An aspartate on a loop between two strands marks this site, offering its backbone to the binder's CDR3. It belongs to the target, a Na+-translocating membrane potential-generating system MpsC domain-containing protein from Bacillales, and the binder is a 126-residue nanobody. All structures and outcomes here are computed, and none has been tested by experiment.

Target sequence: MTVSTSKLSQTIKKDLAYLYNRVNQEIYGTGVKKQRIETFDDRVIIFAQHKRVQALHMLSQNFHHLTISVDSALIVEFKSLFKGMIEDALHLKVRTILKDYDPVTEEACTIIYFEE

Starting nanobody: EVQLVESGGGLVQPGGSLRLSCAASGFSFSERYFIHWVRRAPGKGEELVARLVSNPPLTYYADSVKGRFTISADISKNTAYLQMNSLRVEDTAVYYCARLKLNYSSGDFVIVVEHWGQGTLVTVSS

A model of the two together, with the target as the first chain:
């Protein structure tokens, strides 16, 4: 039985944007801005900007290597939490999430691959 | 084993209100849930009316019902509700409670129906 949902893709994108923002608040203590979601045949890409964790910003000159390591760990935790929220809230199976964040430009990119 | 039983439909005049219920069995709202109200008007296809998910709490409403319909759930009764206010003739339809699954395919999100109830008829007529 087919359900007519002329706005389904827009609705799911809004849900993804909301979940992303919730995870960003949990992990980085801040929401996002300039968020944009693009869909492709086998993946979804989310672009966003957000501030670096304040403590890492303050420590960056004297503890550069350590702050980079913490940035990387935060990305790992983000991907784990986000995958869980997507699967729980939207009942979509996620194959993997790729993510990077540049603390200098405050740009983030997240790529979601779904299971078929 | 999953069962969804709708109730609360009936005949109502335009501008009136009805509250639909969806009693669930075979799974528990106390964990996580993904409940939809779908309607089928005479001679038309199915339209997603409202959606409620539990964690985080998110709602969806079709533009045609936004501001007039409210979806909710009572965990202790394992029951979801659709409060329908300011009813219009075009709201006349069989209303189904459903559990839907989403898939991602070829750049689009696609709805797959896992389970439907029998439906409850709402007739809005003067």
């Amino acid at each position: 039985m087919t359900v007519s949902t002329s706005k389904l893709s827009q609705t799911i994108k809004k849900d993804l944007a909301y979940l992303y923002n919730r995870v960003n608040q949990e992990i980085y203590g801040t929401g996002v801005k300039k968020q944009r979601i693009e869909t492709f045949d086998d993946r979804v890409i989310i672009f966003a900007q957000h501030k670096r964790v304040q403590a890492l910003h303050m420590l960056s000159q004297n503890f550069h290597h350590l702050t980079i390591s913490v940035d990387s760990a935060l990305i790992v935790e983000f991907k784990s939490l986000f995958k869980g929220m997507i699967e729980d809230a939207l009942h979509l199976k996620v194959r993997t999430i790729l993510k990077d964040y540049d603390p200098v430009t405050e740009e983030a990119c997240t790529i979601i691959y779904f299971e078929e | 084993e999953v069962q969804l039983v709708e109730s609360g439909g009936g005949l109502v005049q335009p501008g009136g209100s009805l509250r639909l219920s969806c009693a669930a069995s075979g799974f528990s709202f106390s964990e996580r849930y993904f409940i939809h109200w779908v309607r089928r008007a005479p001679g038309k296809g199915e339209e997603l009316v409202a959606r409620l998910v539990s964690n985080p709490p998110l709602t969806y409403y079709a533009d045609s019902v936004k501001g007039r319909f409210t979806i909710s759930a009572d965990i202790s009764k394992n029951t979801a509700y659709l409060q329908m206010n300011s009813l219009r003739v075009e709201d006349t339809a069989v209303y189904y409670c459903a559990r839907l699954k989403l898939n991602y395919s070829s750049g689009d999100f696609v709805i797959v129906v896992e389970h439907w109830g029998q439906g409850t008829l709402v007739t809005v007529s003067s």

Numbering runs sequentially along each chain, with no antibody scheme, which makes that target aspartate Asp41. Each variant is made from and compared with the template, the best design so far.

## Variant 1: Y104R

Introduced into CDR3, Y104R lowers the predicted affinity. The binder's Tyr104 lies against target Asp42, Arg43, Val44 and Phe114 and hydrogen-bonds to the backbone of Phe40 and Arg43. With arginine, the binder has no reliable placement. A flexible, charged chain is probably a poor substitute for a flat ring tipped with a hydroxyl.

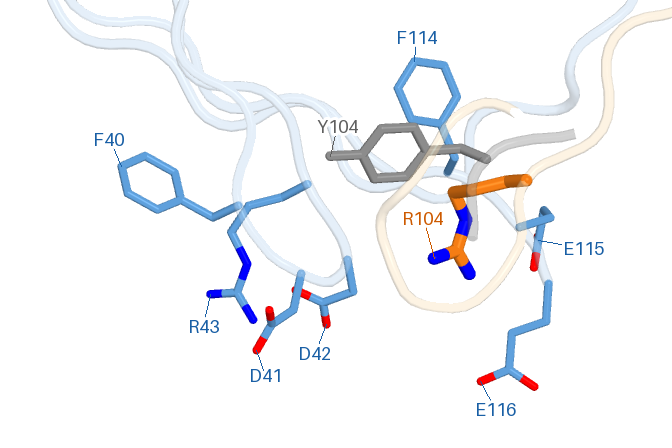
Y104R near target Phe40, Asp42, Arg43 and Phe114, with the old side chain gray, the new one orange and target residues blue. Only one of the repeated predictions is pictured each time, with dashes for its possible hydrogen bonds; the text goes by what most predictions agree on, which may be fewer bonds.

## Variant 2: Y104D

Binding after Y104D is predicted to be reduced. Aspartate is too short to be likely to reach the backbone groups that tyrosine binds, and it would bring negative charge near target Asp41 and Asp42. Either could explain why the complex is no longer modelled with confidence.

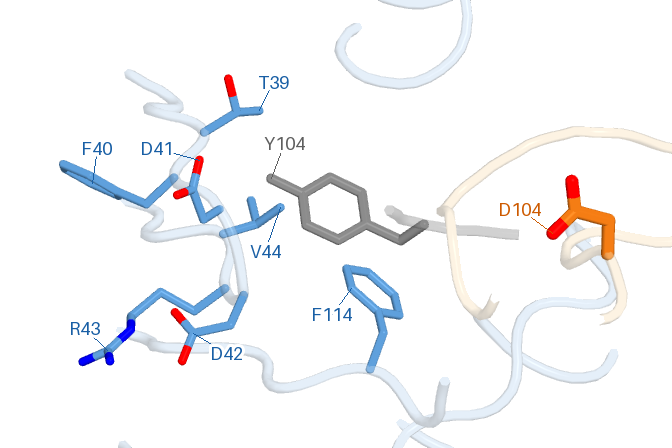
Y104D laid onto the template's pose, among target Phe40, Asp41, Asp42, Arg43, Val44 and Phe114.

## Variant 3: F34E

On this prediction, F34E would make binding weaker. Phe34 in CDR1 rests against target His91, whereas the glutamate variant has no dependable pose. Although a carboxylate can pair with histidine, the result suggests that the ring's broad nonpolar face serves better here.

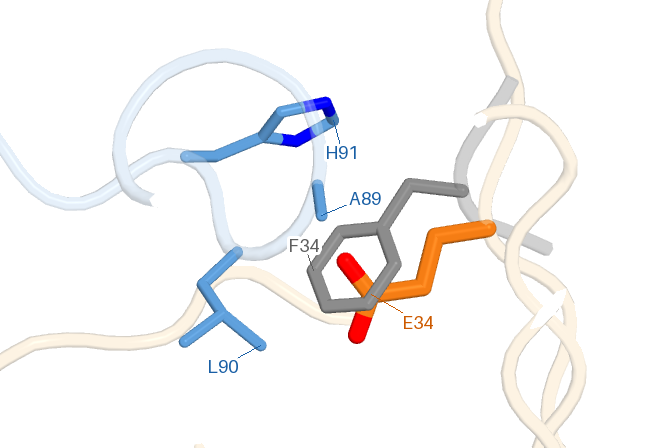
F34E beside target Ala89, Leu90 and His91.

## Variant 4: R32S

With R32S in place, the modelled binder appears to outbind the template. Arg32 in CDR1 lies against target Asp88 and forms a salt bridge with it, while serine only grazes that residue. The contacts do not explain the gain, though an exposed salt bridge may repay little of the cost of immobilizing a long side chain. R32S is carried forward.

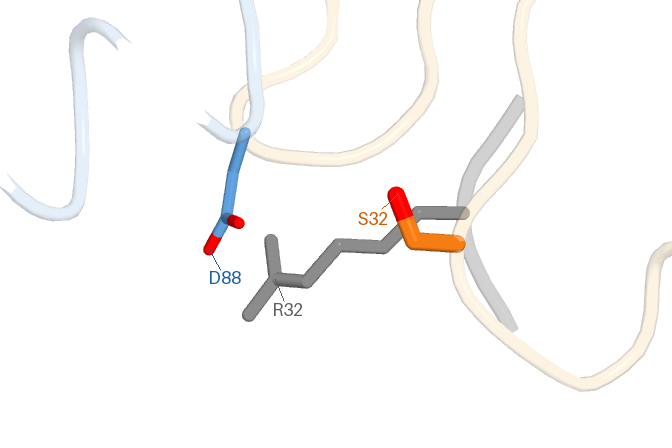
R32S next to target Asp88.

## Variant 5: G107I and D108Y

The variant with G107I and D108Y has much weaker predicted binding than the template. In CDR3, Gly107 makes a backbone-to-backbone hydrogen bond with target Asp41, and Asp108 just brushes target Ser9. The edited binder cannot be placed reliably. Branched isoleucine may distort the loop, but its effect cannot be separated from that of the bulky tyrosine.

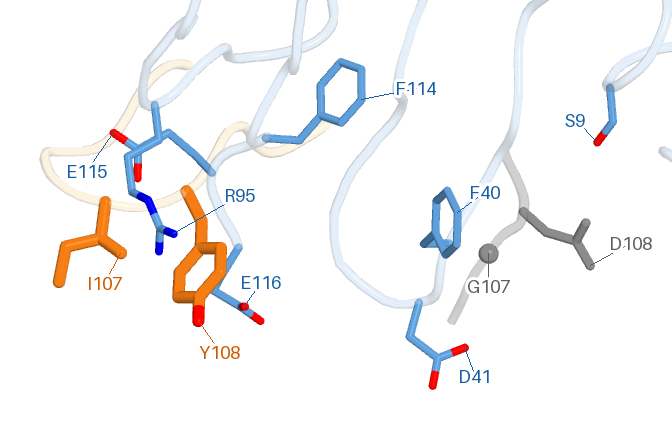
G107I and D108Y laid onto the template's pose, near target Ser9, Phe40, Asp41 and Phe114.

## Variant 6: G107S and I111L

The calculations indicate that G107S with I111L strongly disfavors complex formation. In the template, Gly107 bonds to target Asp41, and Ile111, further along CDR3, contacts target Val3, Thr5 and Leu8. Both edits are chemically modest, yet together they leave the pose uncertain. This pair alone cannot show which is responsible.

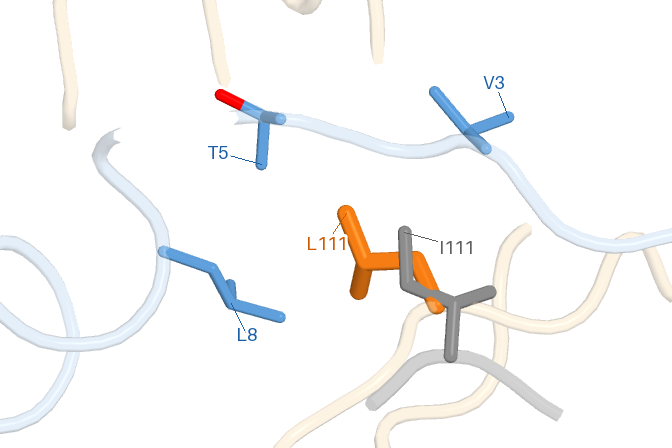
The I111L edit of this pair, with target Val3, Thr5 and Leu8.

## Variant 7: P56G

Introduced into CDR2, P56G severely compromises the predicted affinity. Pro56 nestles against Leu19, Arg22 and Ala89 on the target's helices, and no convincing complex emerges with glycine. Removing the ring takes away packing surface and loosens the backbone, and both probably matter.

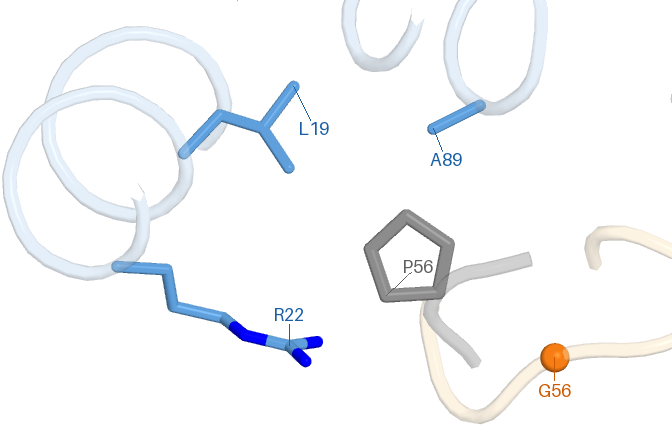
P56G laid onto the template's pose, facing target Leu19, Arg22 and Ala89.

## Variant 8: Y104Q

Predicted binding after Y104Q is sharply reduced. The template's Tyr104 still bonds to the backbone of target Phe40 and Arg43, amid neighbours that include Thr39, Val44 and Phe114. Glutamine can also form hydrogen bonds, but it yields no trustworthy pose. With positive, negative and neutral polar replacements all losing, the missing ring is a likelier common cause than charge.

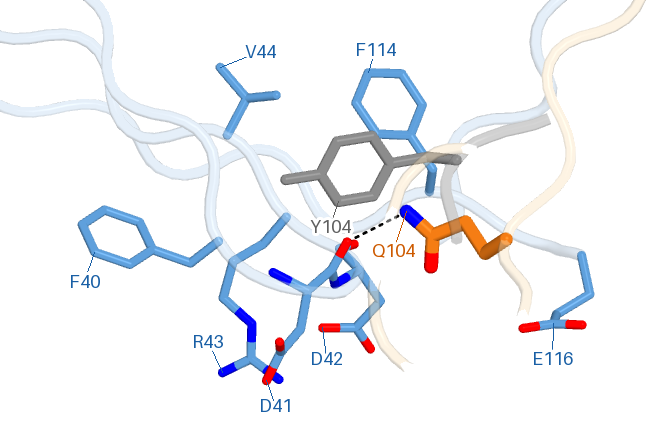
Y104Q among target Phe40, Asp42, Arg43, Val44 and Phe114.

## Variant 9: F34W and F109L

On this prediction, F34W with F109L would make binding far weaker. The binder's Phe34 meets target His91, while Phe109 in CDR3 sits against target Ser9 and the hydrophobic Ile12, Leu92 and Phe114. The new contacts are unresolved. Tryptophan may crowd the first site or leucine may underfill the second, and neither is tested alone.

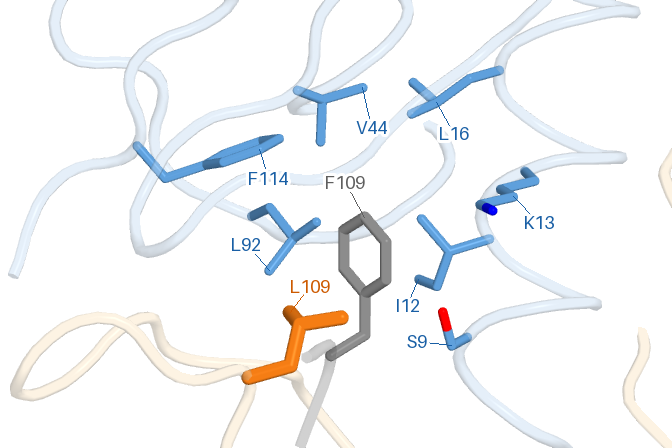
F109L with target Ser9, Ile12, Leu16, Leu92 and Phe114.

## Variant 10: I111L

With I111L alone in place, the modelled binder appears to outbind the template by a wide margin. Where isoleucine touches target Val3, Thr5 and Leu8, leucine settles on Leu8. Elsewhere, the binder's Ser32 gains hydrogen bonds to target His91 and the Asp88 backbone, and the backbone of its Tyr33 bonds to His91. Binder Arg51 loses its salt bridge to target Asp15.

Moving the side chain's branch point may let the whole nanobody seat differently. The result also points to G107S as the liability in variant 6. I111L joins R32S in the template.

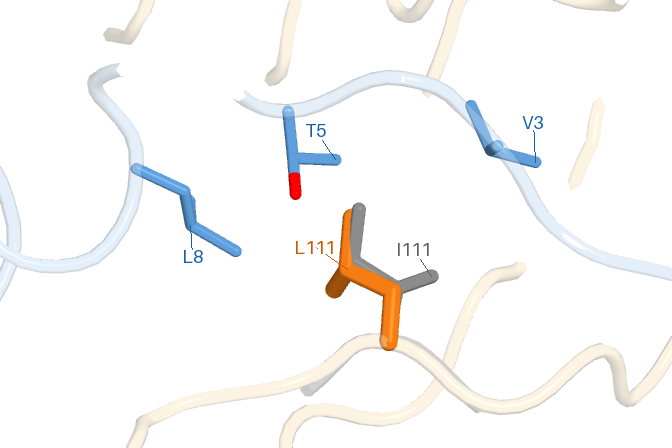
I111L against target Val3, Thr5 and Leu8.

## Variant 11: L102V and G107I

For the variant with L102V and G107I, computed binding is far weaker than the template's. Leu102 in CDR3 reaches target Ile12 and Leu92, and Gly107 pairs with target Asp41. After the edits, the binder's position is in doubt. Valine may fall short of the hydrophobic patch, although G107I, also present in variant 5, could account for the loss.

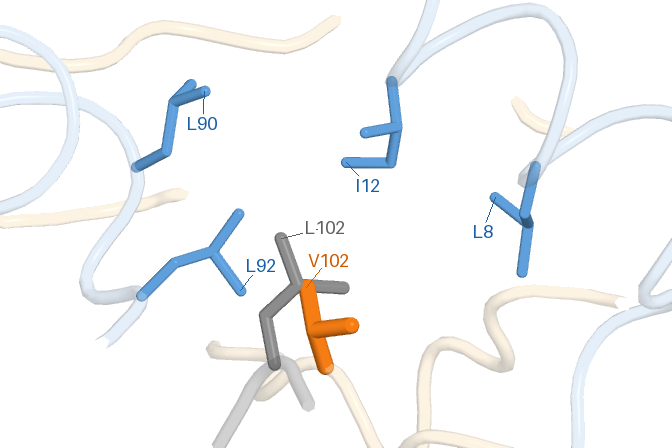
L102V near target Leu8, Ile12, Leu90 and Leu92.

## Variant 12: S54H

The calculations indicate that S54H weighs heavily against complex formation. Ser54 in CDR2 lightly touches target Asp88 and Ala89, while histidine finds no lasting partner. The binder's Ser32 trades its earlier hydrogen bonds for one from its backbone to target His91, and framework Val38 leaves target Val3.

Binder Phe34 gains contact with target Leu90, and the salt bridge from binder Arg51 to target Asp15 returns, without rescuing the variant. The larger side chain may act indirectly, by shifting how the loops sit.

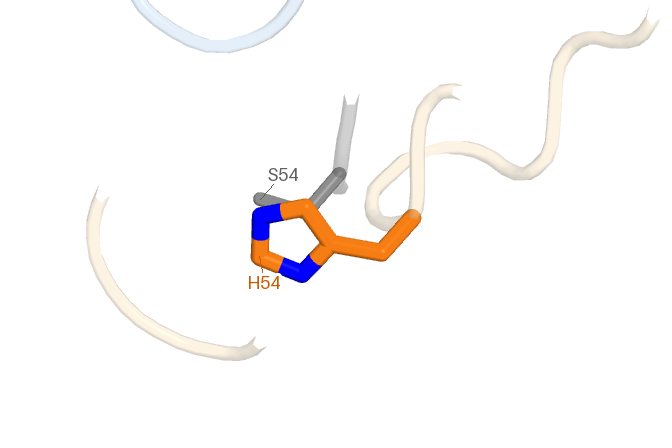
S54H, with no target residue close enough to be drawn.

## Variant 13: V53I and G107A

Introduced together, V53I and G107A give a much lower predicted affinity. Val53 in CDR2 fits against target Ala89 and His91, and Gly107 holds the backbone of target Asp41. Each edit adds just one carbon, yet no reliable pose remains. Either site may be short of room, though the other losses involving Gly107 cast suspicion on the alanine.

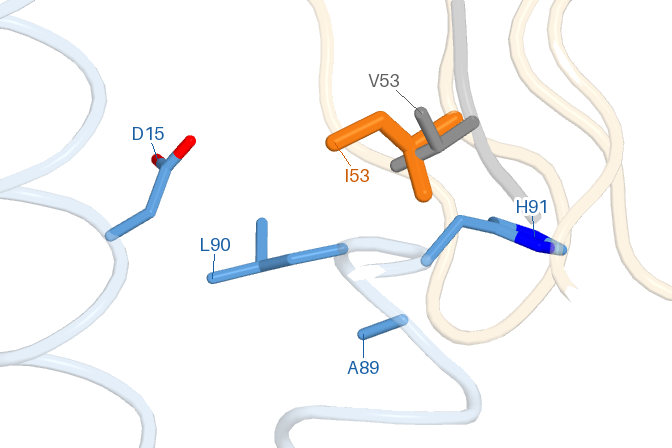
V53I laid onto the template's pose, near target Asp15, Ala89, Leu90 and His91.

## Variant 14: K101R and V113P

Binding after K101R and V113P, both in CDR3, is predicted to improve. Lys101 has no persistent target contact, and arginine only skims target His91. Val113 leans on target Met1, which proline scarcely reaches.

The clearer gains lie elsewhere: binder Ser106 recovers a backbone hydrogen bond with target Asp41 seen in the starting design, and framework Trp116 meets target Val3. Proline may stiffen the loop in a useful shape, but neither edit can be credited alone. Both are carried forward.

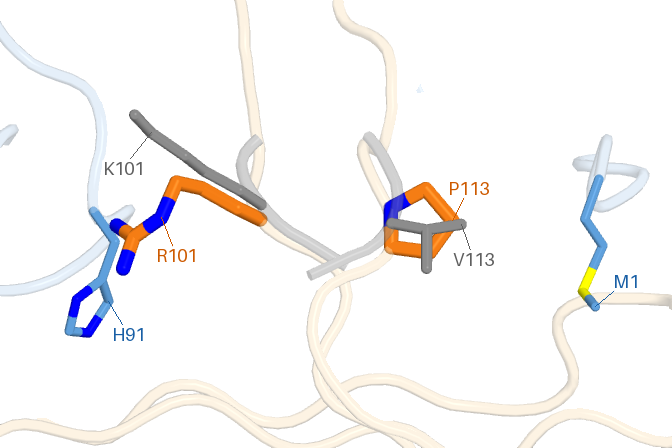
V113P and K101R with target Met1 and His91.

## Variant 15: G107F

On this prediction, G107F would make binding much weaker. Phenylalanine keeps the backbone hydrogen bond to target Asp41, but the binder's neighbouring Ser106 loses its own, and its Phe109 loses both packing and a backbone hydrogen bond with target Ser9. This suggests that glycine matters for the loop shape it permits, which lets nearby residues engage.

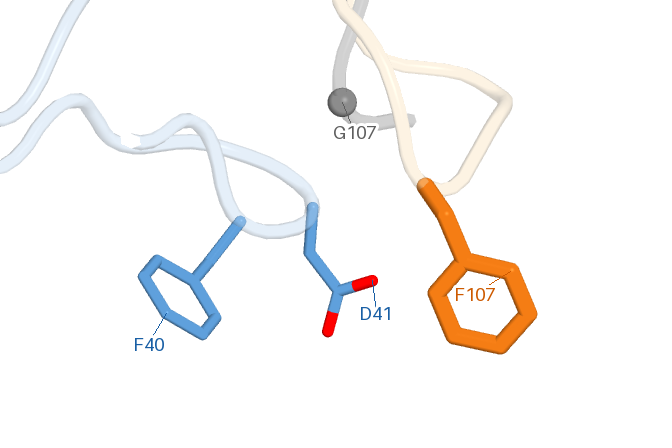
G107F beside target Phe40 and Asp41.

## The best design and what the target favors

Variant 14 is the best overall, carrying R32S, K101R, I111L and V113P. It is predicted to bind far better than the starting nanobody, and its interface is modelled with confidence.

Final nanobody: EVQLVESGGGLVQPGGSLRLSCAASGFSFSESYFIHWVRRAPGKGEELVARLVSNPPLTYYADSVKGRFTISADISKNTAYLQMNSLRVEDTAVYYCARLRLNYSSGDFVLVPEHWGQGTLVTVSS

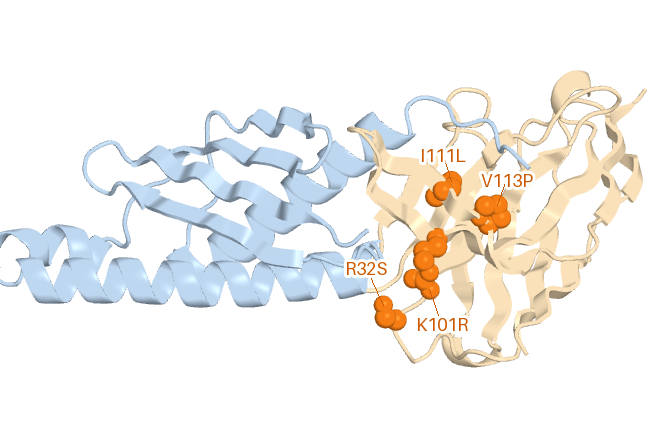
The final complex, with the target pale blue, the binder pale orange and the side chains that differ from the start as orange spheres.

The predictions favor a CDR3 that combines backbone pairing with hydrophobic packing. Tyr104 supplies a ring against target Val44 and Phe114, along with hydrogen bonds to the nearby backbone, and Ser106 and Gly107 pair with target Asp41. Leu102 and Phe109 cover target Ile12 and Leu92, although neither is edited alone. At binder position 111, facing target Leu8, leucine is much preferred to isoleucine, and Arg101 and Pro113 are favored as a pair.

In the other loops, the predictions favor Phe34 against target His91, rigid Pro56 against target Leu19 and Arg22, and small serines at 32 and 54. The framework meets the target's N-terminal stretch through Val38, Glu46, Leu48, Tyr60 at the edge of CDR2, Asp63 and Trp116, whose preferences are untested.

On these predictions, a binder should avoid trading Tyr104 for a nonaromatic polar residue, making position 34 acidic, loosening 56 with glycine, enlarging 54 or adding a side chain at 107. Salt bridges to target Asp15 and Asp88 need not be preserved, since the design with the best predicted binding has neither.